User: The target is an HTH cro/C1-type domain-containing protein from the Terrabacteria group.

Target sequence: MRKWLADLREEAGYSQQALADRIMISRSHLSSIEVGTRDPSVDTAKSISSALGFQWTLFFEDNGRISSRKTTA

Starting nanobody (VHH), numbered sequentially like the target: QVQLQESGGGLVQPGGSLRLSCAASGFVSSIKVMRWYRQAPGEEREFVAFILLSSGLLNYADSVKGRFTISRDNGKNTLYLQMNSLKPEDTAVYFCVAQRRGYPDSWGQGTQVTVSS

Every structure and outcome here is computed, and none comes from measurement.

What does R35S do in the binder's CDR1?

Advisor: It is predicted to diminish binding. Arg35 lies against the target's Gly53 and hydrogen bonds to the backbone of that residue and of Leu52. With serine, no reliable binding pose emerges, probably because it is too short to reach those backbone atoms. The starting design remains the incumbent.

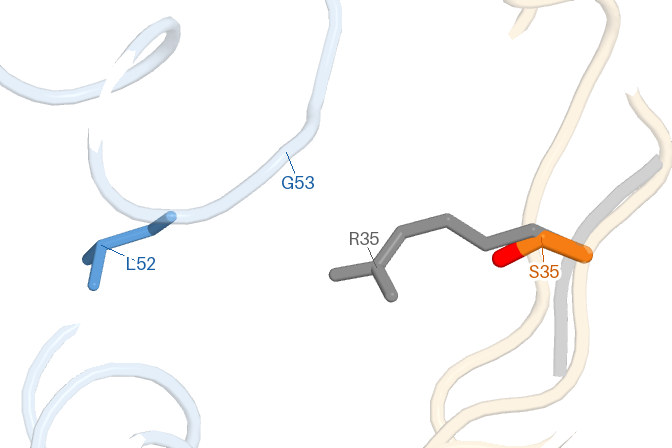
R35S is overlaid on the earlier pose near target Leu52 and Gly53, with the old side chain gray, the new one orange and target residues blue. These views use one predicted model apiece and draw its polar contacts as dashes; the discussion ignores those that don't recur across predictions.

User: How about F50Q, in CDR2?

Advisor: Computed binding goes down, so the replacement is dropped. The binder's Phe50 rests against the target's Leu8 and Phe54, whereas the glutamine candidate cannot be placed with confidence. A polar amide is likely a poor partner for these two hydrophobic side chains.

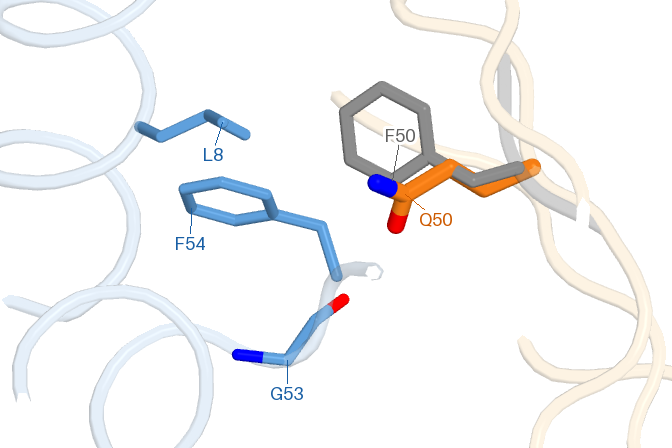
F50Q is superimposed on the earlier pose beside target Leu8, Gly53 and Phe54.

User: What happens with D105R in CDR3?

Advisor: The predicted effect is positive, and this candidate becomes the incumbent. Asp105 has no consistent contact with the target, but arginine hydrogen bonds to the backbone of the target's Leu52. Its greater reach and its ability to donate hydrogen bonds plausibly account for the gain.

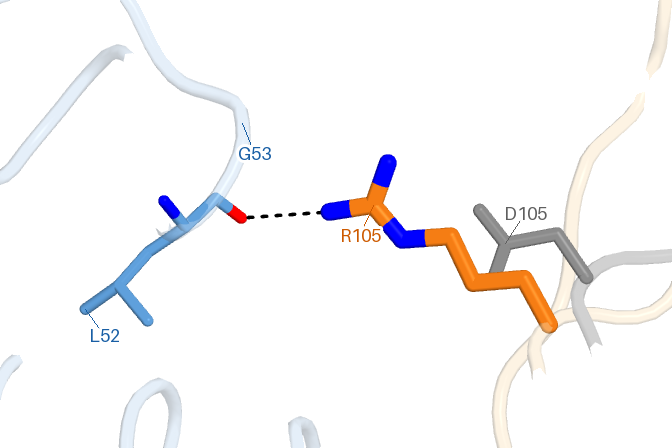
D105R is shown with target Leu52 and Gly53.

User: And F50M+L52M, both in CDR2?

Advisor: Together they are predicted to boost binding, and both are carried forward. In the incumbent, Phe50 meets the target's Leu8, Phe54 and Leu58, and Met50 keeps the first two. The binder's Leu52 touches target Trp4 and Asp7, while Met52 touches Trp4 and Leu8. A hydrogen bond from the binder's Ser54 to target Asp7 is lost. Flexible, nonpolar methionines may settle more comfortably around Leu8, though neither replacement can be credited separately.

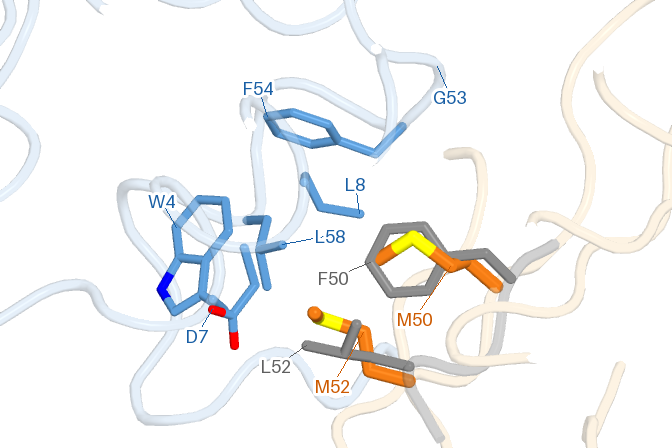
F50M+L52M appears with target Trp4, Asp7, Leu8, Gly53, Phe54 and Leu58.

User: What does L58T do in the same loop?

Advisor: Computed binding stays about level, and the incumbent stands. The binder's Leu58 only grazes the target's Leu58 and Asn63, and threonine grazes just the former. Elsewhere, Met52 gains contact with target Asp7, and Gln99 loses a hydrogen bond to the backbone of target Glu11. Position 58 seems too peripheral to need a large hydrophobic side chain.

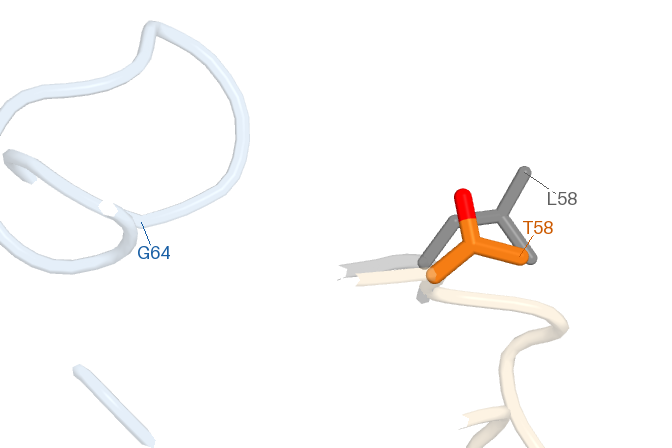
L58T is drawn alongside target Gly64.

User: What about M52W, also in CDR2?

Advisor: The predicted effect is strongly negative, so methionine stays. Met52 nestles against the target's Trp4 and Leu8, and tryptophan leaves the complex without a dependable pose. Since leucine and methionine both fit, the likely problem is the bulk and rigidity of the indole ring.

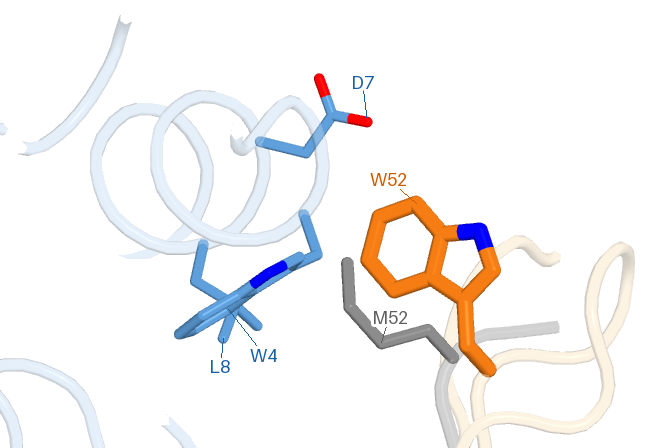
M52W is shown near target Trp4, Asp7 and Leu8.

User: How does N59F in CDR2 fare?

Advisor: Computed binding goes down sharply, and Asn59 is retained. Its small amide hydrogen bonds to the backbone of the target's Gln55 while fitting against Gln55 and Leu58. The phenylalanine candidate has no well-defined placement. Its ring cannot supply that bond and may also crowd the site.

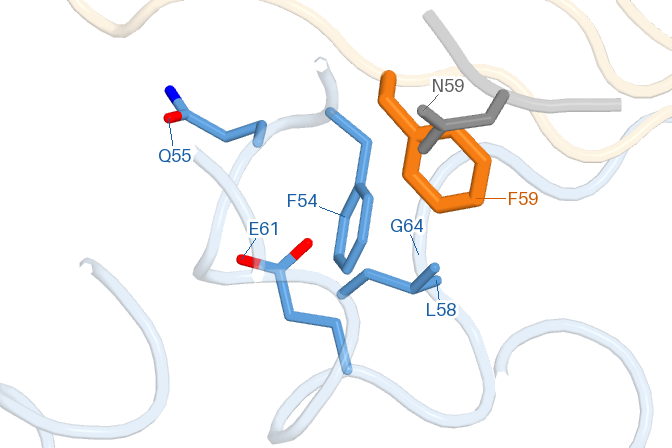
N59F appears among target Phe54, Gln55, Leu58, Glu61 and Gly64.

User: And L57N, in that loop too?

Advisor: It is predicted to diminish binding greatly and is set aside. The binder's Leu57 sits against the target's Trp4, Leu58 and Asn63, but asparagine manages only a faint touch on Trp4. The two side chains are similar in size, so the loss probably reflects leucine's better match to this largely hydrophobic surface.

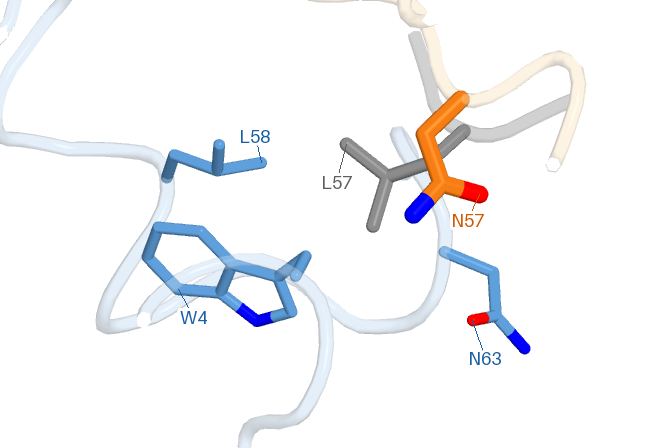
L57N is drawn with target Trp4, Leu58 and Asn63.

User: What comes of N59Y+G102L, spanning CDR2 and CDR3?

Advisor: The pair has a large negative predicted effect, and neither is kept. Asn59 supplies the backbone bond to target Gln55, while Gly102 merely brushes target Glu11. With both replaced, no trustworthy pose is found. The result with phenylalanine makes Tyr59 a suspect, but this candidate cannot separate it from Leu102.

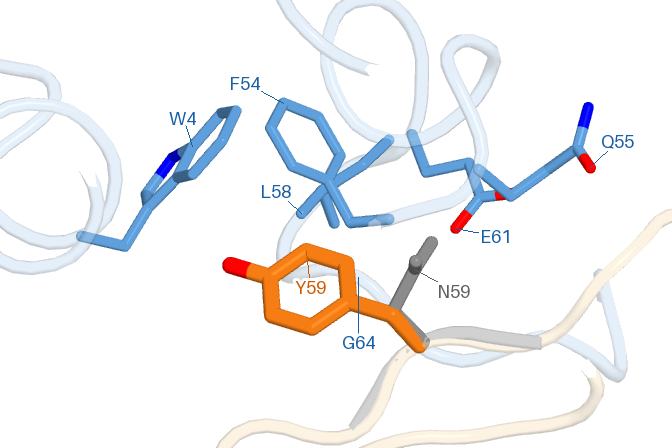
N59Y is overlaid on the earlier pose with target Trp4, Phe54, Gln55, Leu58, Glu61 and Gly64.

User: What does G102N do by itself?

Advisor: The predicted effect is neutral, leaving the incumbent in place. Like glycine, asparagine at this CDR3 position only skims the target's Glu11. There appears to be room for a modest polar side chain, but it finds no useful partner.

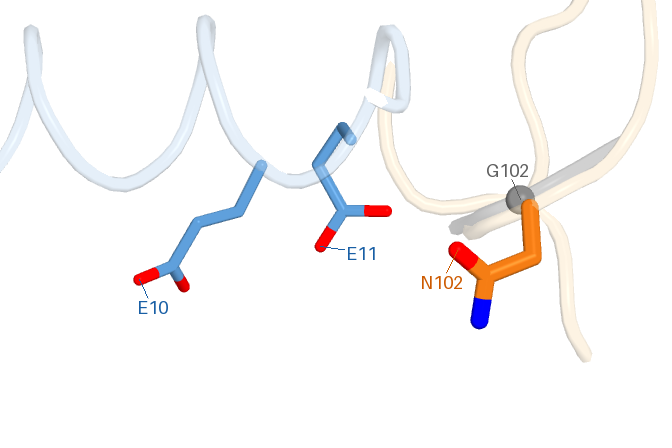
G102N is shown beside target Glu10 and Glu11.

User: And its neighbor, with R101A?

Advisor: Computed binding is essentially unchanged, so Arg101 stays. In the incumbent it leans on the target's Glu11, whereas alanine has only marginal contact with Glu10 and Glu11. Other binder residues trade places around Glu11: Lys32 loses its contact and Gln99 its backbone hydrogen bond, while Val33 gains a contact and Arg35 a salt bridge. These shifts may roughly cancel.

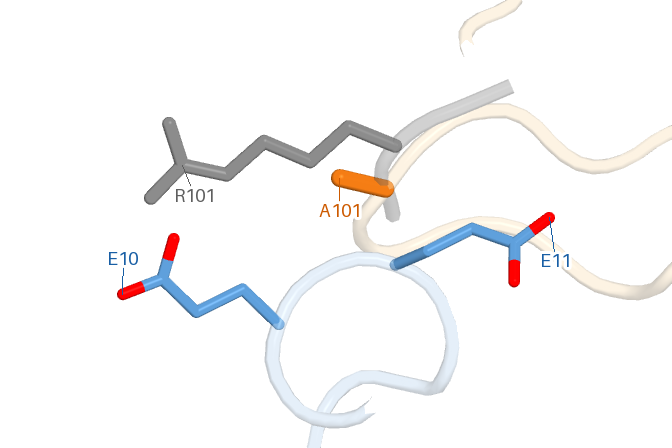
R101A is drawn with target Glu10 and Glu11.

User: What about L58K in CDR2?

Advisor: It is predicted to leave binding much as it is, and is not adopted. The light contacts of the binder's Leu58 with target Leu58 and Asn63 disappear, and lysine makes no lasting ones. Gln99 again loses its bond to the backbone of target Glu11. As with threonine, the result suggests that position 58 contributes little.

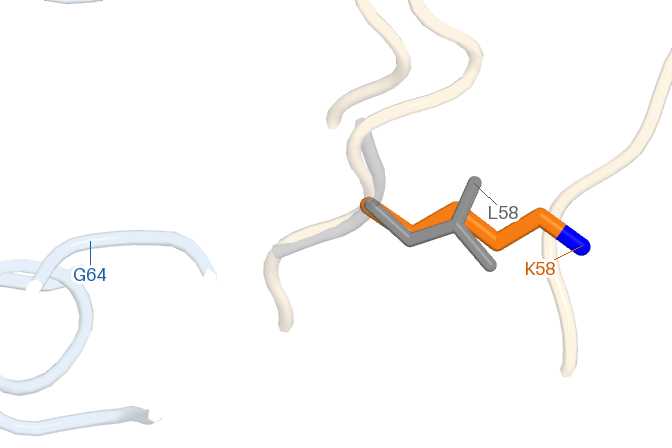
L58K appears near target Gly64.

User: How does M50W+N59Y, both in CDR2, turn out?

Advisor: Computed binding goes down steeply, and the incumbent holds. Met50 covers the target's Leu8 and Phe54, and Asn59 bonds to the backbone of target Gln55. With two large rings in their place, the prediction settles on no credible pose. Every candidate with an aromatic residue at 59 has fared badly, so this says little about Trp50 itself.

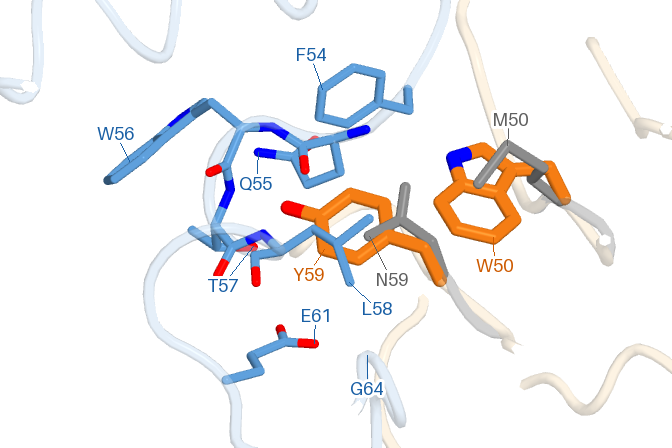
M50W+N59Y is superimposed on the earlier pose with target Phe54, Gln55, Trp56, Thr57, Leu58, Glu61 and Gly64.

User: What happens with Q99G in CDR3?

Advisor: It is predicted to boost binding substantially, making this the new incumbent. Gln99 presses against the target's Glu11 and hydrogen bonds to its backbone, while glycine hardly reaches it. The binder's Lys32 and Arg101 also lose contact with Glu11. In exchange, Val33 meets it, and both Arg35 and Arg105 form salt bridges with it.

Removing the side chain seems to let this glutamate pair with the two arginines. The Val33 and Arg35 contacts also appear with R101A without a net gain, so the added bridge from Arg105, or a change in loop shape, may be what matters.

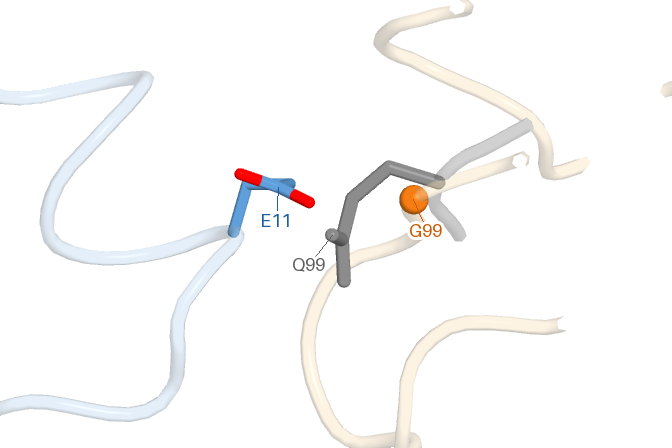
Q99G is shown with target Glu11.

User: And R101Q, in the same loop?

Advisor: The predicted effect is negligible, and arginine is retained. In the incumbent, Arg101 lies along the target's Glu10 and forms a salt bridge with it. Glutamine preserves the contact without the charge pairing. Taken with the alanine result, this suggests that the positive charge is dispensable here, perhaps because water competes for an exposed ion pair.

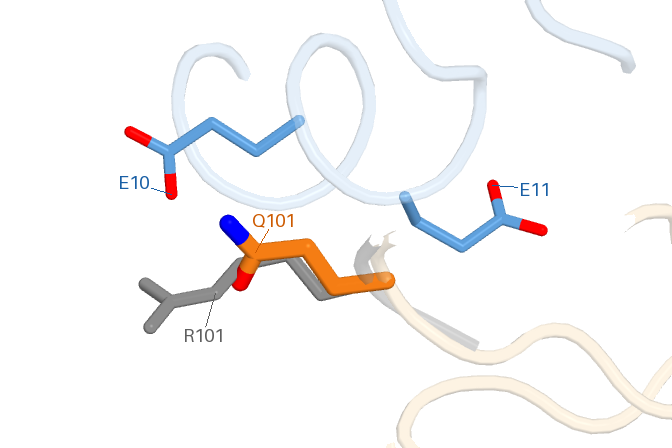
R101Q appears beside target Glu10 and Glu11.

User: What does L57F+R105F do, across CDR2 and CDR3?

Advisor: This combination is predicted to diminish binding severely, and both replacements are discarded. Phe57 keeps leucine's contacts with target Trp4 and Leu58 but loses Asn63. Phe105 only brushes target Glu11 and Leu52, giving up arginine's salt bridge to the first and backbone hydrogen bond to the second. The binder's Asp62 gains contact and a hydrogen bond with target Thr57, but also approaches the like-charged Glu61. This candidate alone cannot apportion the loss.

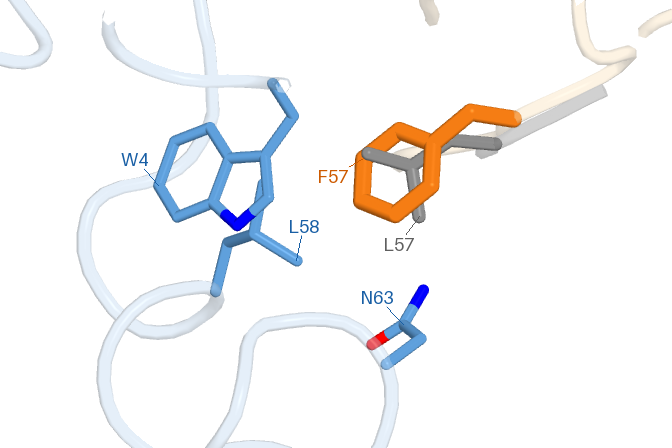
L57F is drawn with target Trp4, Leu58 and Asn63.

User: How about G99Y in CDR3?

Advisor: Computed binding goes down by a wide margin, so glycine stays. Tyrosine makes real contact with the target's Glu11, which glycine scarcely does, but the wider interface shifts. The binder's Lys32 forms a salt bridge with target Asp7 while coming close to the like-charged Lys3. In the framework, Lys65 trades its salt bridge with target Glu61 for a hydrogen bond to Thr57, and Phe47 loses target Gln55. Arg101 also comes away from target Glu10.

Both glutamine and tyrosine touch Glu11 more than glycine does, and both fare worse, which suggests that bulk here obstructs a better overall fit.

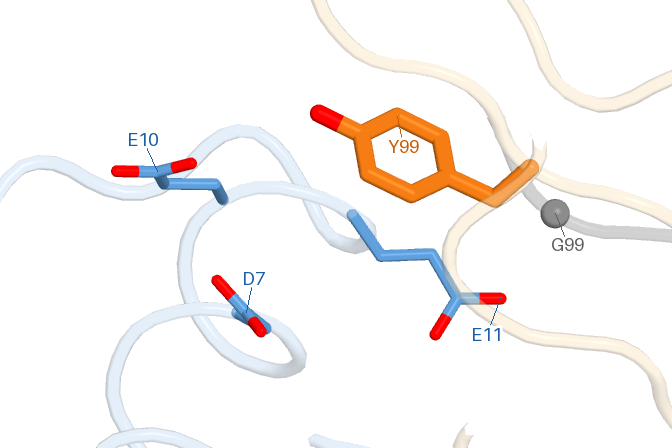
G99Y is shown with target Asp7, Glu10 and Glu11.

User: What does R105F do alone?

Advisor: Its predicted effect is negative, and the incumbent is unchanged. The ring makes only glancing contact with target Glu11 and Leu52, replacing neither the salt bridge nor the backbone hydrogen bond. A new backbone-to-backbone bond between the binder's Gly102 and target Glu11 apparently does not compensate. The drop is smaller than with L57F+R105F, implying that Phe57 adds a penalty in that pair.

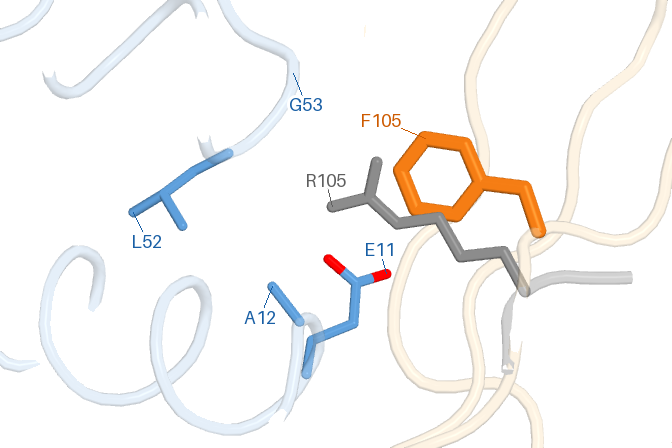
R105F appears with target Glu11, Ala12, Leu52 and Gly53.

User: And R105L?

Advisor: Leucine is predicted to diminish binding, so Arg105 remains. It retains just a slight touch on the target's Glu11 and makes neither of arginine's polar interactions. With aspartate, phenylalanine and leucine all falling short, this CDR3 position seems to need a long, positively charged hydrogen bond donor.

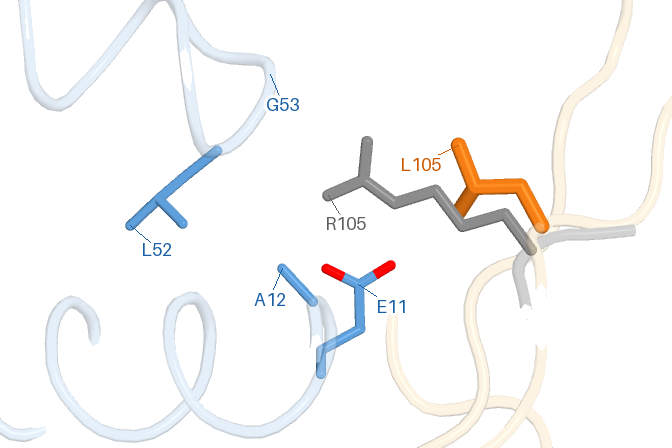
R105L is drawn beside target Glu11, Ala12, Leu52 and Gly53.

User: Which design comes out best overall?

Advisor: The best carries F50M+L52M+Q99G+D105R. Its predicted binding is far better than that of the starting design, and its interface is modelled with confidence.

Final sequence: QVQLQESGGGLVQPGGSLRLSCAASGFVSSIKVMRWYRQAPGEEREFVAMIMLSSGLLNYADSVKGRFTISRDNGKNTLYLQMNSLKPEDTAVYFCVAGRRGYPRSWGQGTQVTVSS

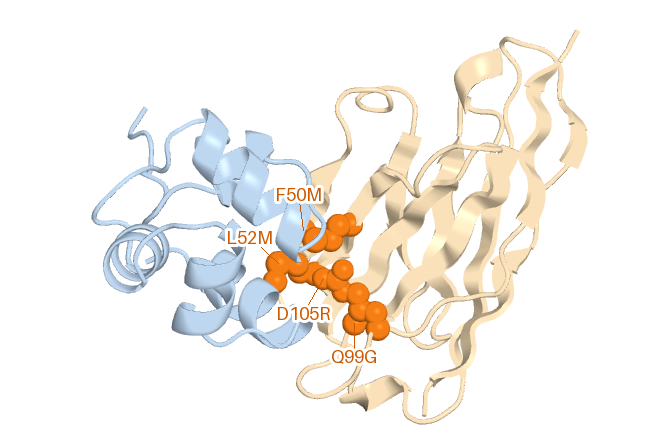
The whole final complex shows the target in pale blue, the binder in pale orange and the side chains that differ from the start as orange spheres.

User: What does this target want from a binder?

Advisor: The predictions favor moderately sized nonpolar side chains over the target's helical residues Trp4, Leu8 and Leu58 and its loop residue Phe54. The binder's Met50, Met52 and Leu57 provide these, flanked by Val33 and the framework's Phe47.

They also favor arginines at binder positions 35 and 105, each pairing with target Glu11 and hydrogen bonding to the backbone around target Leu52 and Gly53. Glycine at 99 appears to make room for that arrangement. Binder position 59 suits asparagine, which bonds to the backbone of target Gln55. The framework's Lys65 pairs with target Glu61, although no candidate tests it directly.

On the binder, the predictions argue against polar amides at 50 and 57, aromatic rings at 52, 59 and 99 and probably 57, serine at 35, and hydrophobic or acidic residues at 105. Positions 58, 101 and 102 tolerate the single replacements tried, with no appreciable gain in computed binding.